Engineer: The target is an RNA-binding S4 domain-containing protein from Hyphomicrobiales.

Target sequence: MAASARAKRPTPIRLSPSSPRSSNSLKTPSSASALRDPLDSQRVDKWLWHARVVRTRSAATALAAAGYVRVNGTRVAAGQAVRRGDVVTVALDRSVRVMAVQDFSERRGDSTRARGLYRAVRA

Starting minibinder: SSSSSAYMSPKTAKILAKAKAKAEAENADLIEEAKGSPEAQEKAWVATATTVLKIFNESLEEQGEEDDDENWNDDEEKKG

Modelled complex:
């Protein structure tokens, strides 16, 4: 069965596709300890504010706390963390915005950076 | 009630609760219509959310609360 041939065979055959690689891939998280957790997820209210979807921080928190933010279809509290690939739905400005989380930032950037944090999704 | 994470202060929570109650009252017709269809449910949801935020923001401004556009206090441990 070819399947077992692909399972991490440590035998020094080689460099198979999903093997870790000699990739001089730029990231070797386990060796470099370069993983910084804070950017793998973010509170949904903070993310909405960073993405400039909601204009003020208080409004972002209020919208989520009052039940007007959903993540993957489920209502969430303001402090709920979202991750890349989550779909955030927000009732705002008499409409619904649906956005896939693409990225996070440690501080609120300009509009160009904010647009890079999500991809608009057609509902 | 826990106030440990990204929650708002008790004062702000009271403002939000009042804003939500007012918004639901202002949109009561839409909320009642929402019993009739999913489309009406979404319409009521959107209208009420819009009204909540409007009233909430107005109440914060009346109380002199800052509309912070630049900092996120809950997440800043001590940025100086």
């Amino acid at each position: 069965m070819a399947a077992s041939a692909r399972a991490k065979r440590p035998t020094p055959i080689r460099l198979s596709p999903s093997s870790p690689r000699s990739s001089n891939s730029l990231k070797t998280p386990s060796s470099a300890s370069a993983l910084r957790d804070p950017l793998d997820s973010q509170r949904v209210d903070k993310w909405l504010w960073h993405a400039r979807v909601v204009r003020t921080r208080s409004a972002a928190t209020a919208l989520a706390a009052a039940g007007y933010v959903r993540v993957n279809g489920t209502r969430v509290a303001a402090g709920q963390a979202v991750r890349r690939g989550d779909v955030v739905t927000v009732a705002l400005d008499r409409s619904v915005r649906v956005m896939a989380v693409q990225d996070f930032s440690e501080r609120r950037g300009d509009s160009t950076r904010a647009r890079g944090l999500y991809r608009a999704v057609r509902a | 009630s826990s106030s440990s994470s990204a929650y708002m202060s008790p004062k702000t929570a009271k403002i939000l609760a009042k804003a939500k109650a007012k918004a639901e009252a202002e949109n009561a017709d839409l909320i009642e219509e929402a019993k009739g269809s999913p489309e009406a449910q979404e319409k009521a949801w959107v209208a009420t959310a819009t009204t909540v935020l409007k009233i909430f923001n107005e109440s914060l401004e009346e109380q002199g609360e800052e509309d912070d556009d630049e900092n996120w206090n809950d997440d800043e441990e001590k940025k100086g």

Analyst: Every structure and every effect on binding here comes from computation, not experiment.

Engineer: The first design makes E42D and E70N. Binder Glu42 rests on target Val96, and Glu70 grazes target Trp49. Is predicted affinity intact?

Analyst: No, it drops, so the starting binder remains the template, our best so far. Asp42 forms a salt bridge with target Arg70, while Asn70 still skims Trp49. These contacts don't explain the loss.

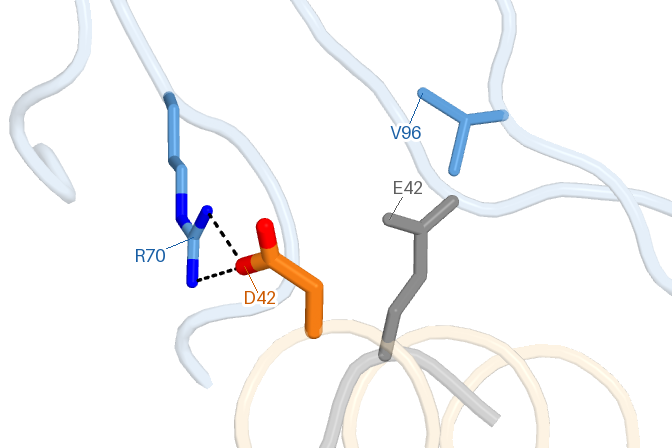
E42D near target Arg70 and Val96, with the old side chain gray, the new one orange and target residues blue. Only one of the repeated predictions is pictured each time, with dashes for its possible hydrogen bonds; only those that persist from model to model count as bonds in the text.

Engineer: Take A6Q, L16M and K20W. Ala6 has no steady partner, Leu16 meets target Ala62, and Lys20 hydrogen-bonds to target Ala66's backbone. Does modelled binding weaken or strengthen?

Analyst: It weakens sharply, and the binder can't be placed reliably. Bulky tryptophan may fit poorly where lysine reached the backbone, but any of these edits could be responsible.

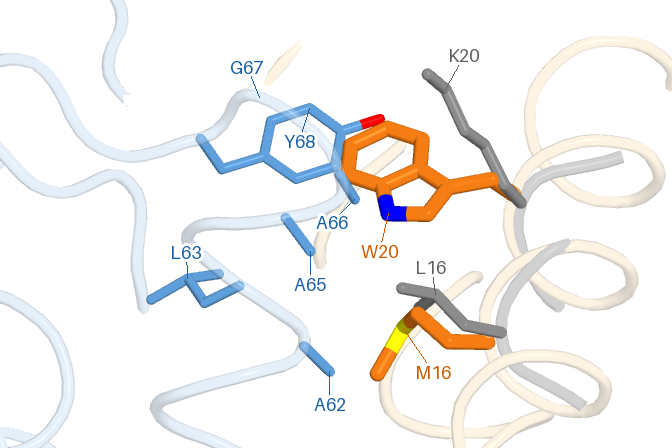
L16M and K20W, overlaid on the template's pose, near target Ala62, Ala66 and Tyr68.

Engineer: Do L16Y, L53I and E70S leave predicted binding unchanged? Leu16 touches target Ala62, Leu53 target Leu63, and Glu70 just reaches target Trp49.

Analyst: No, it falls steeply, again without a dependable pose. Tyr16 might crowd its spot, or isoleucine, branched near the backbone, might suit the binder's second helix less well.

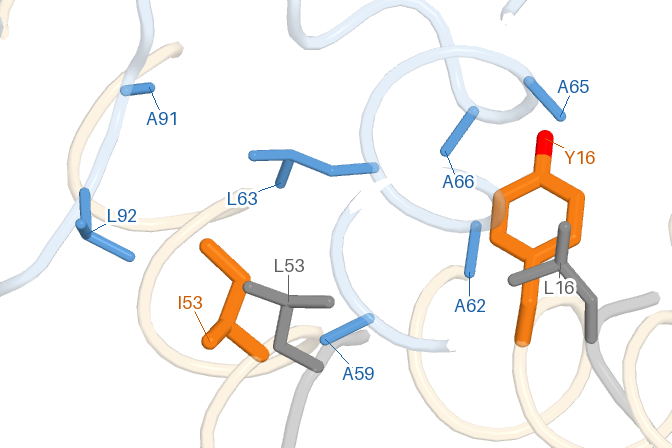
L53I and L16Y near target Ala62, Leu63, Ala66 and Leu92.

Engineer: How's computed binding affected by A6I, E42A and L53I? Ala6 is free, Glu42 lies against target Val96, and Leu53 against target Leu63.

Analyst: Negatively, and the placement is uncertain. Both designs with Ile53 lose ground, which casts suspicion on it without isolating it.

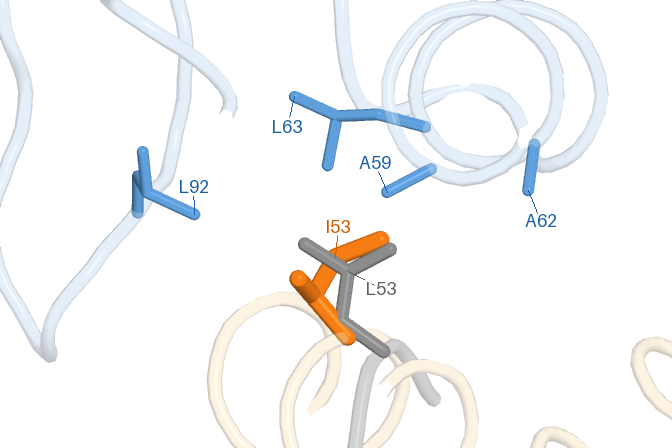
L53I near target Ala59, Ala62, Leu63 and Leu92.

Engineer: Next come M8I, F56Y and D69Y. On the target, Met8 touches Thr61, Phe56 covers Ser58 and Ala62, and Asp69 brushes Trp49. Does predicted affinity hold?

Analyst: No, it drops. Ile8 adds target Ala65, Tyr56 adds a hydrogen bond to Ser58, and Tyr69 finds no lasting partner. Losing a negative charge near this arginine-rich target might outweigh those additions.

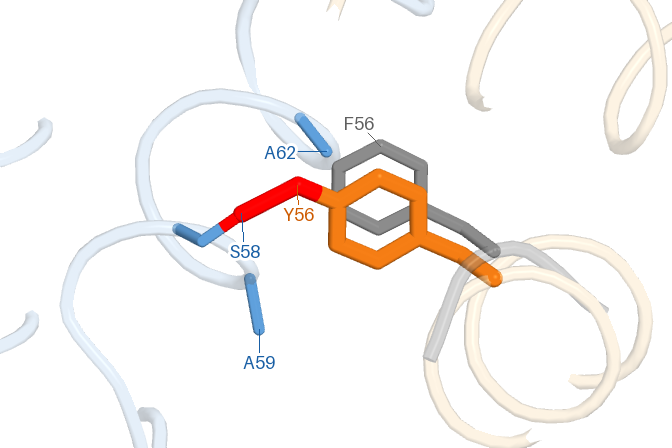
F56Y near target Ser58, Ala59 and Ala62.

Engineer: What about F56V and D67E, where Phe56 covers target Ser58 and Ala62 and Asp67 leans on target Thr56? Weaker or stronger in the prediction?

Analyst: Stronger, and this becomes the template. Val56 only grazes Ala62, Glu67 skims target Arg55 and Thr56, and binder Glu42 gains a salt bridge with target Arg70. Removing the ring may let the helix settle differently, though the edits share the credit.

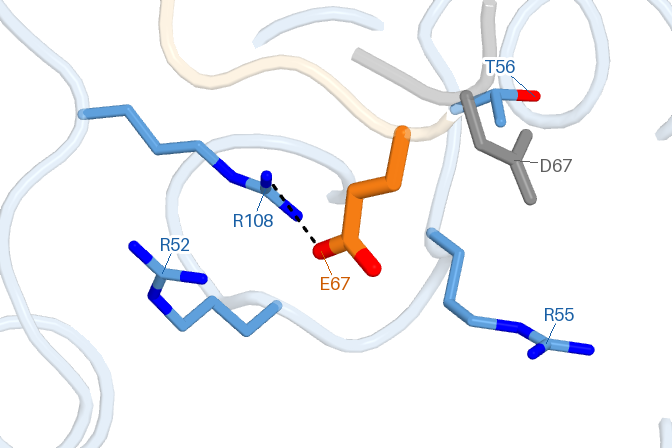
D67E near target Arg52, Arg55, Thr56 and Arg108, with the old binder overlaid on the new pose.

Engineer: In this template, Glu65 hydrogen-bonds to target Ser58, and Asp68 lightly touches target Trp49 and Arg108. Is modelled binding unchanged by E65M and D68Y?

Analyst: No, it goes down. Met65 loses the hydrogen bond, and Tyr68 keeps only the faint Trp49 contact. Both edits remove acids, which probably suit this basic surface.

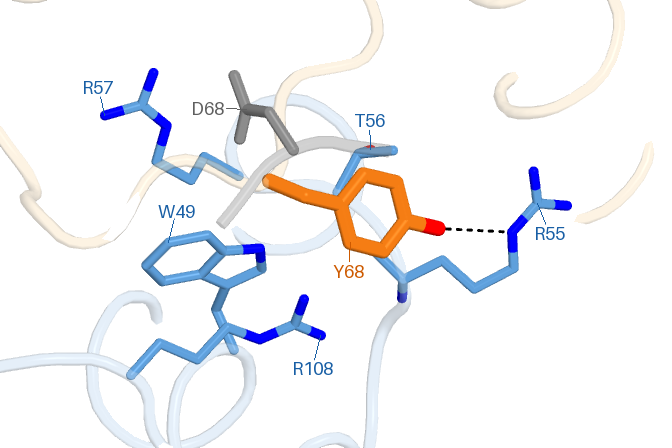
D68Y near target Trp49, Arg57 and Arg108.

Engineer: How do V46E, A49S and E70D affect predicted binding? Val46 sits against target Arg94 and Ser95, Ala49 against target Tyr68, and Glu70 is loosely beside target Trp49.

Analyst: Very negatively. Ser49 and Asp70 keep those neighbors, but Glu46 shifts to target Val96. A charged side chain may be a poor substitute for valine's compact, nonpolar fit.

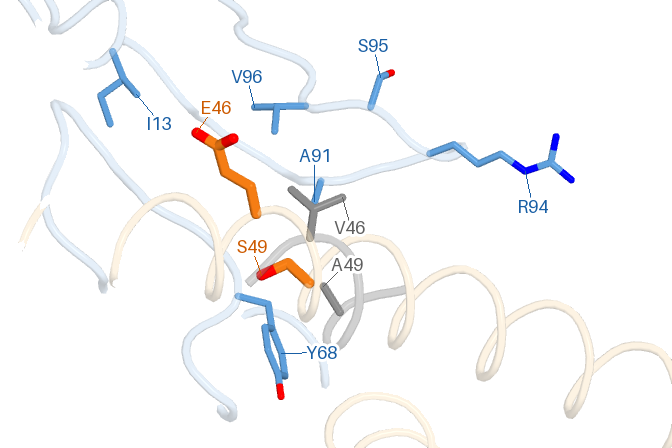
V46E and A49S near target Tyr68, Ala91, Arg94, Ser95 and Val96.

Engineer: With E42A and E65K, the old glutamates bond to target Arg70 and Ser58, respectively. Does computed affinity stay intact?

Analyst: No, it drops sharply. Neither replacement holds a steady contact, though binder Val56 settles against target Ala62. Beyond the lost bonds, lysine likely meets repulsion from the target's positive charge.

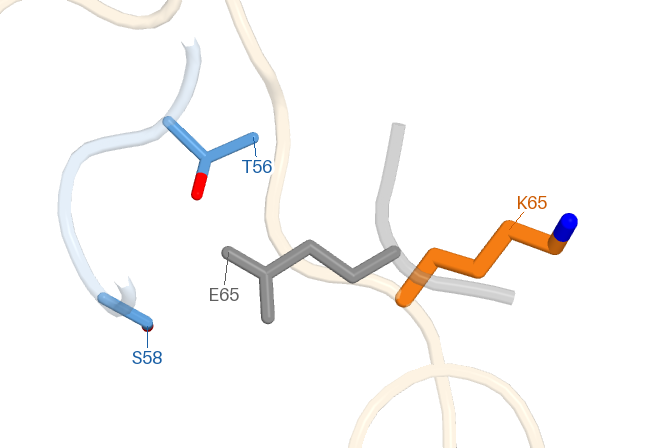
E65K near target Thr56 and Ser58.

Engineer: Do K20R, L53V and E67I weaken or strengthen predicted binding? Leu53 contacts target Leu63, while Lys20 brushes target Ala66 and Glu67 target Arg55 and Thr56.

Analyst: They weaken it greatly, leaving no trustworthy pose. Valine may be too short at binder position 53, and Ile67 removes another acid, but the effects can't be separated.

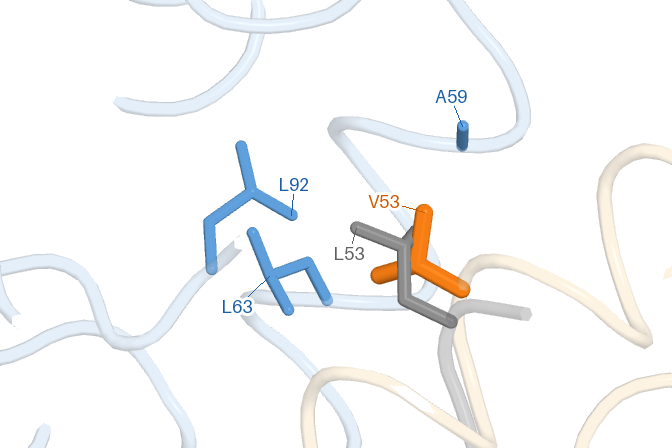
L53V near target Ala59, Leu63 and Leu92.

Engineer: Consider A49S, L53Y and E70D. Ala49 meets target Tyr68, Leu53 meets target Leu63, and Glu70 skims target Trp49. Is modelled binding unchanged?

Analyst: No, it rises substantially, giving a new template. Tyr53 spans target Val54, Leu63 and Leu92 and hydrogen-bonds to target Arg55's backbone. Ser49 and binder Thr50 both bond to target Ala91's backbone, while Asp70 stays peripheral. A49S and E70D also appeared in the losing V46E design, so tyrosine is the likeliest driver, its ring filling a nonpolar patch and its hydroxyl anchoring it.

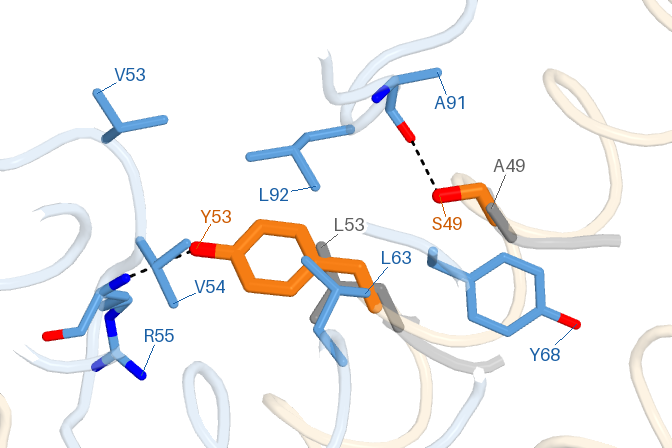
L53Y and A49S near target Val54, Arg55, Leu63, Tyr68, Ala91 and Leu92.

Engineer: How's predicted binding affected by M8Q, N57R and E65D? On the target, Met8 contacts Thr61 and Ala62, Asn57 brushes Arg55, Thr56 and Ala59, and Glu65 touches Thr56 and bonds to Ser58.

Analyst: Very negatively. Gln8 disengages, Arg57 lies against target Arg55, and Asp65 loses the hydrogen bond. Aspartate keeps the charge but may lack the reach, and the adjacent arginines may repel.

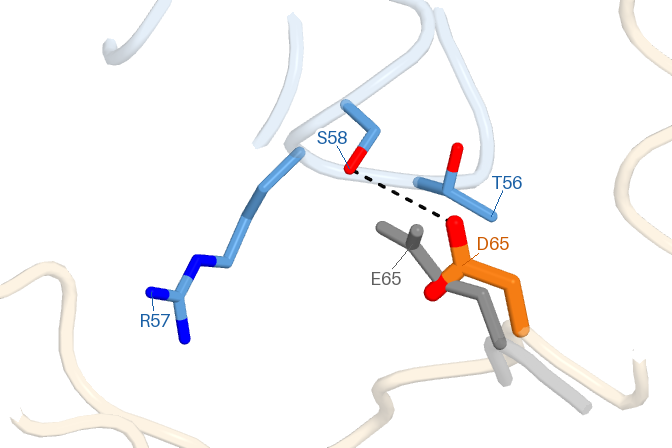
E65D near target Thr56, Arg57 and Ser58.

Engineer: Now W45E, L60A and E77D. Trp45 bonds to target Gly67's backbone and covers target Tyr68, Arg70 and Thr89 through Ala91. Leu60 contacts target Ser58 and Ala59, and Glu77 is free. Does predicted affinity survive intact?

Analyst: No, it drops. Glu45 keeps Tyr68 and pairs with target Arg70 and Arg75, but binder Glu42 loses its bridge. Ala60 shifts to target Thr56, and Asp77 stays free. Salt bridges apparently can't replace the lost nonpolar surface.

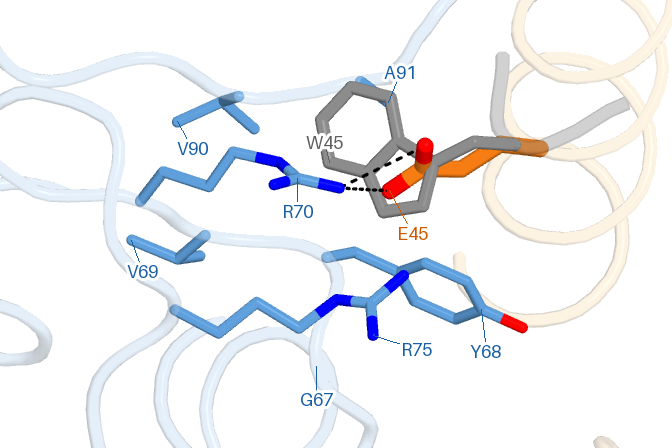
W45E near target Gly67, Tyr68, Arg70, Arg75 and Ala91.

Engineer: For A6G and V46E, Ala6 now touches target Ala78, and Val46 target Ala91 and Arg94. Does computed binding weaken or strengthen?

Analyst: It weakens. Gly6 makes only glancing contacts, and Glu46 keeps Ala91 but trades Arg94 for target Val96. That echoes the earlier V46E design, suggesting valine fits better.

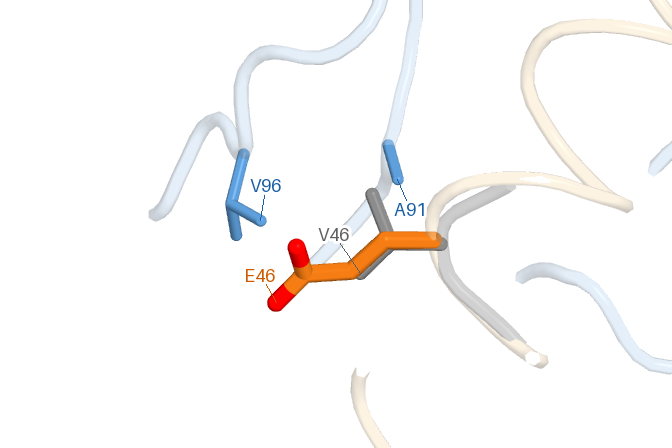
V46E near target Ala91 and Val96, with the old binder overlaid on the new pose.

Engineer: Do Y53G and E76D leave predicted binding unchanged? Tyr53 engages target Val54, Arg55, Leu63 and Leu92, while Glu76 grazes target Arg57.

Analyst: No, it plunges. Gly53 hardly reaches the leucines, Asp76 loses touch, and binder Val46 slips off target Ala91 and Arg94. Glycine probably leaves the patch empty and loosens the helix.

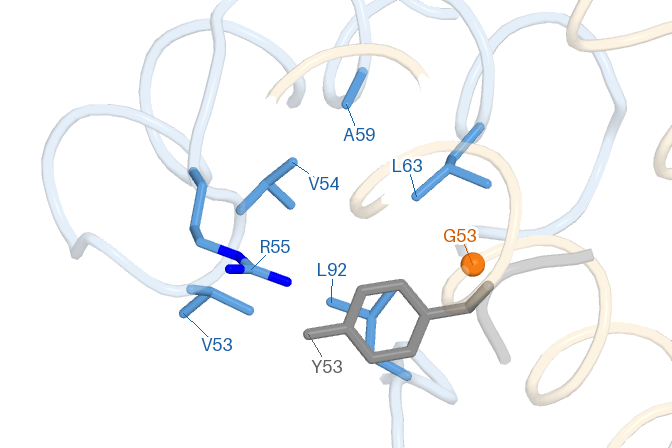
Y53G near target Val54, Arg55, Leu63 and Leu92.

Engineer: How does modelled binding respond to E42V and E67N? Glu42 forms a salt bridge with target Arg70, and Glu67 with target Arg55.

Analyst: Very negatively. Val42 has no steady partner, and Asn67 moves to target Trp49 and Arg57's backbone. Binder Trp45 and Thr50 also lose hydrogen bonds. The loop makes new ones, but they seemingly don't compensate for the missing charge pairs.

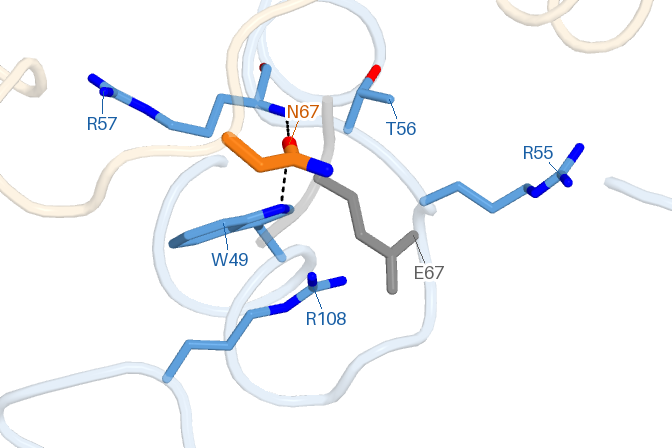
E67N near target Trp49, Arg55 and Arg57, with the old binder overlaid on the new pose.

Engineer: Is predicted affinity intact after L60S, N73E and K78L? Leu60 rests on target Ser58 and Ala59, Asn73 skims target Arg57, and Lys78 is unengaged.

Analyst: No, it drops, even though Ser60 hydrogen-bonds to target Thr56 and Glu73 pairs with target Lys46. Leu78 stays free. As with Ala60, the smaller residue abandons Ser58 and Ala59, so leucine's bulk may matter.

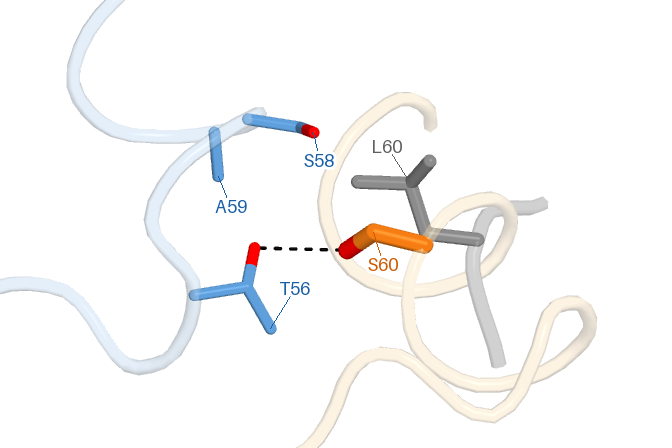
L60S near target Thr56, Ser58 and Ala59.

Engineer: Take S9T, V56L and K79P. Val56 touches target Ala59, while Ser9 and Lys79 have no steady contacts. Is binding expected to weaken or strengthen?

Analyst: To strengthen, so this becomes the template. Leu56 reaches target Ala62, and binder Tyr7 gains contact with target Arg57. Thr9 and Pro79 remain unengaged. Leucine's reach and preference for helices plausibly help, though it isn't tested alone.

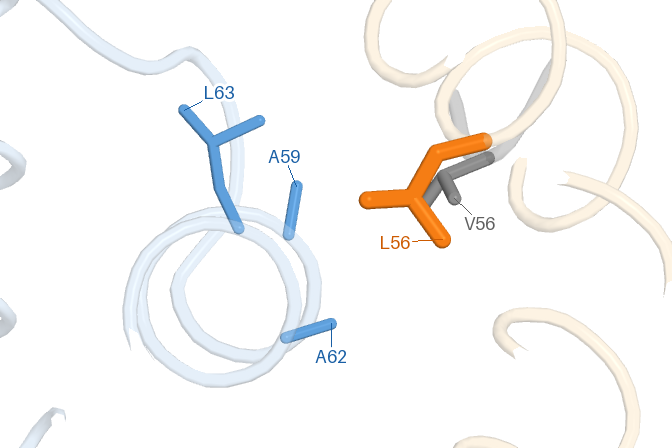
V56L near target Ala59, Ala62 and Leu63.

Engineer: Do L16F, E66D and E67D leave computed binding unchanged? On the target, Leu16 contacts Ala62 and Ala66, Glu66 brushes Thr56, and Glu67 touches Arg55 and pairs with Arg52 and Arg108.

Analyst: No, it falls sharply. Phe16 adds target Tyr68, but binder Met8 and Leu56 lose target Thr61 and Ala62, respectively. Asp66 stays marginal, and Asp67 keeps Arg108 but exchanges the other arginines for target Trp49. The ring may displace its neighbors, and aspartate may be too short.

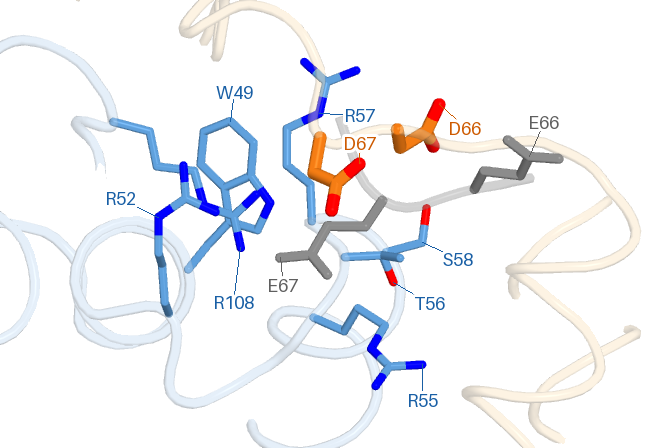
E67D and E66D near target Trp49, Arg52, Arg55, Thr56 and Arg108.

Engineer: Which design is best overall?

Analyst: The one carrying S9T, A49S, L53Y, F56L, D67E, E70D and K79P. It has a confidently modelled interface and is predicted to bind far better than the start.

Final sequence: SSSSSAYMTPKTAKILAKAKAKAEAENADLIEEAKGSPEAQEKAWVATSTTVYKILNESLEEQGEEEDDDNWNDDEEKPG

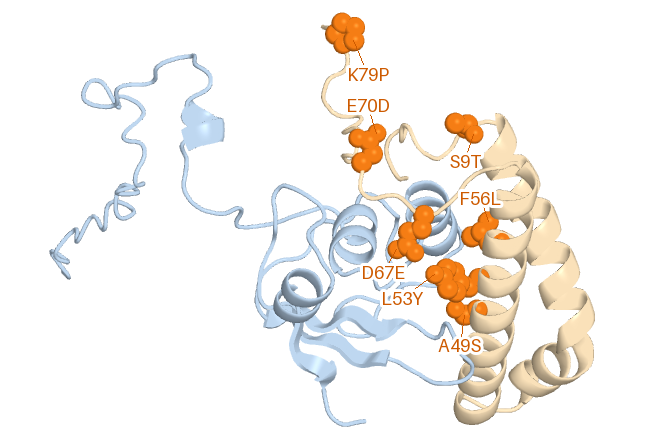
The final complex, with the target pale blue, the binder pale orange and side chains that differ from the start as orange spheres.

Engineer: What does this target want from a binder?

Analyst: The predictions favor a close-fitting helix followed by an acidic loop. On the helix, Trp45 spreads over target Tyr68 and Thr89 through Ala91, and Tyr53 fills the patch at target Val54, Leu63 and Leu92. Between them sit compact Val46 and the small hydrogen-bonding residues Ser49 and Thr50, beside target Ala91. Binder Met8, Leu16, Leu56 and Leu60 supply nonpolar cover for the target helix from Ser58 to Ala66.

Glutamate is favored at binder positions 42, 65 and 67, reaching target Arg70, Ser58, and Arg52 with Arg108, respectively. Binder Asp68, Asp69 and Asp74 add salt bridges, and Trp72 lies against target Trp49, though it is never varied.

Since the edits come in groups, individual preferences remain inferences. The predictions argue against shortening or neutralizing those glutamates, charging binder positions 45 or 46, putting rings at 16, using isoleucine, valine or glycine at 53, and shrinking Leu60.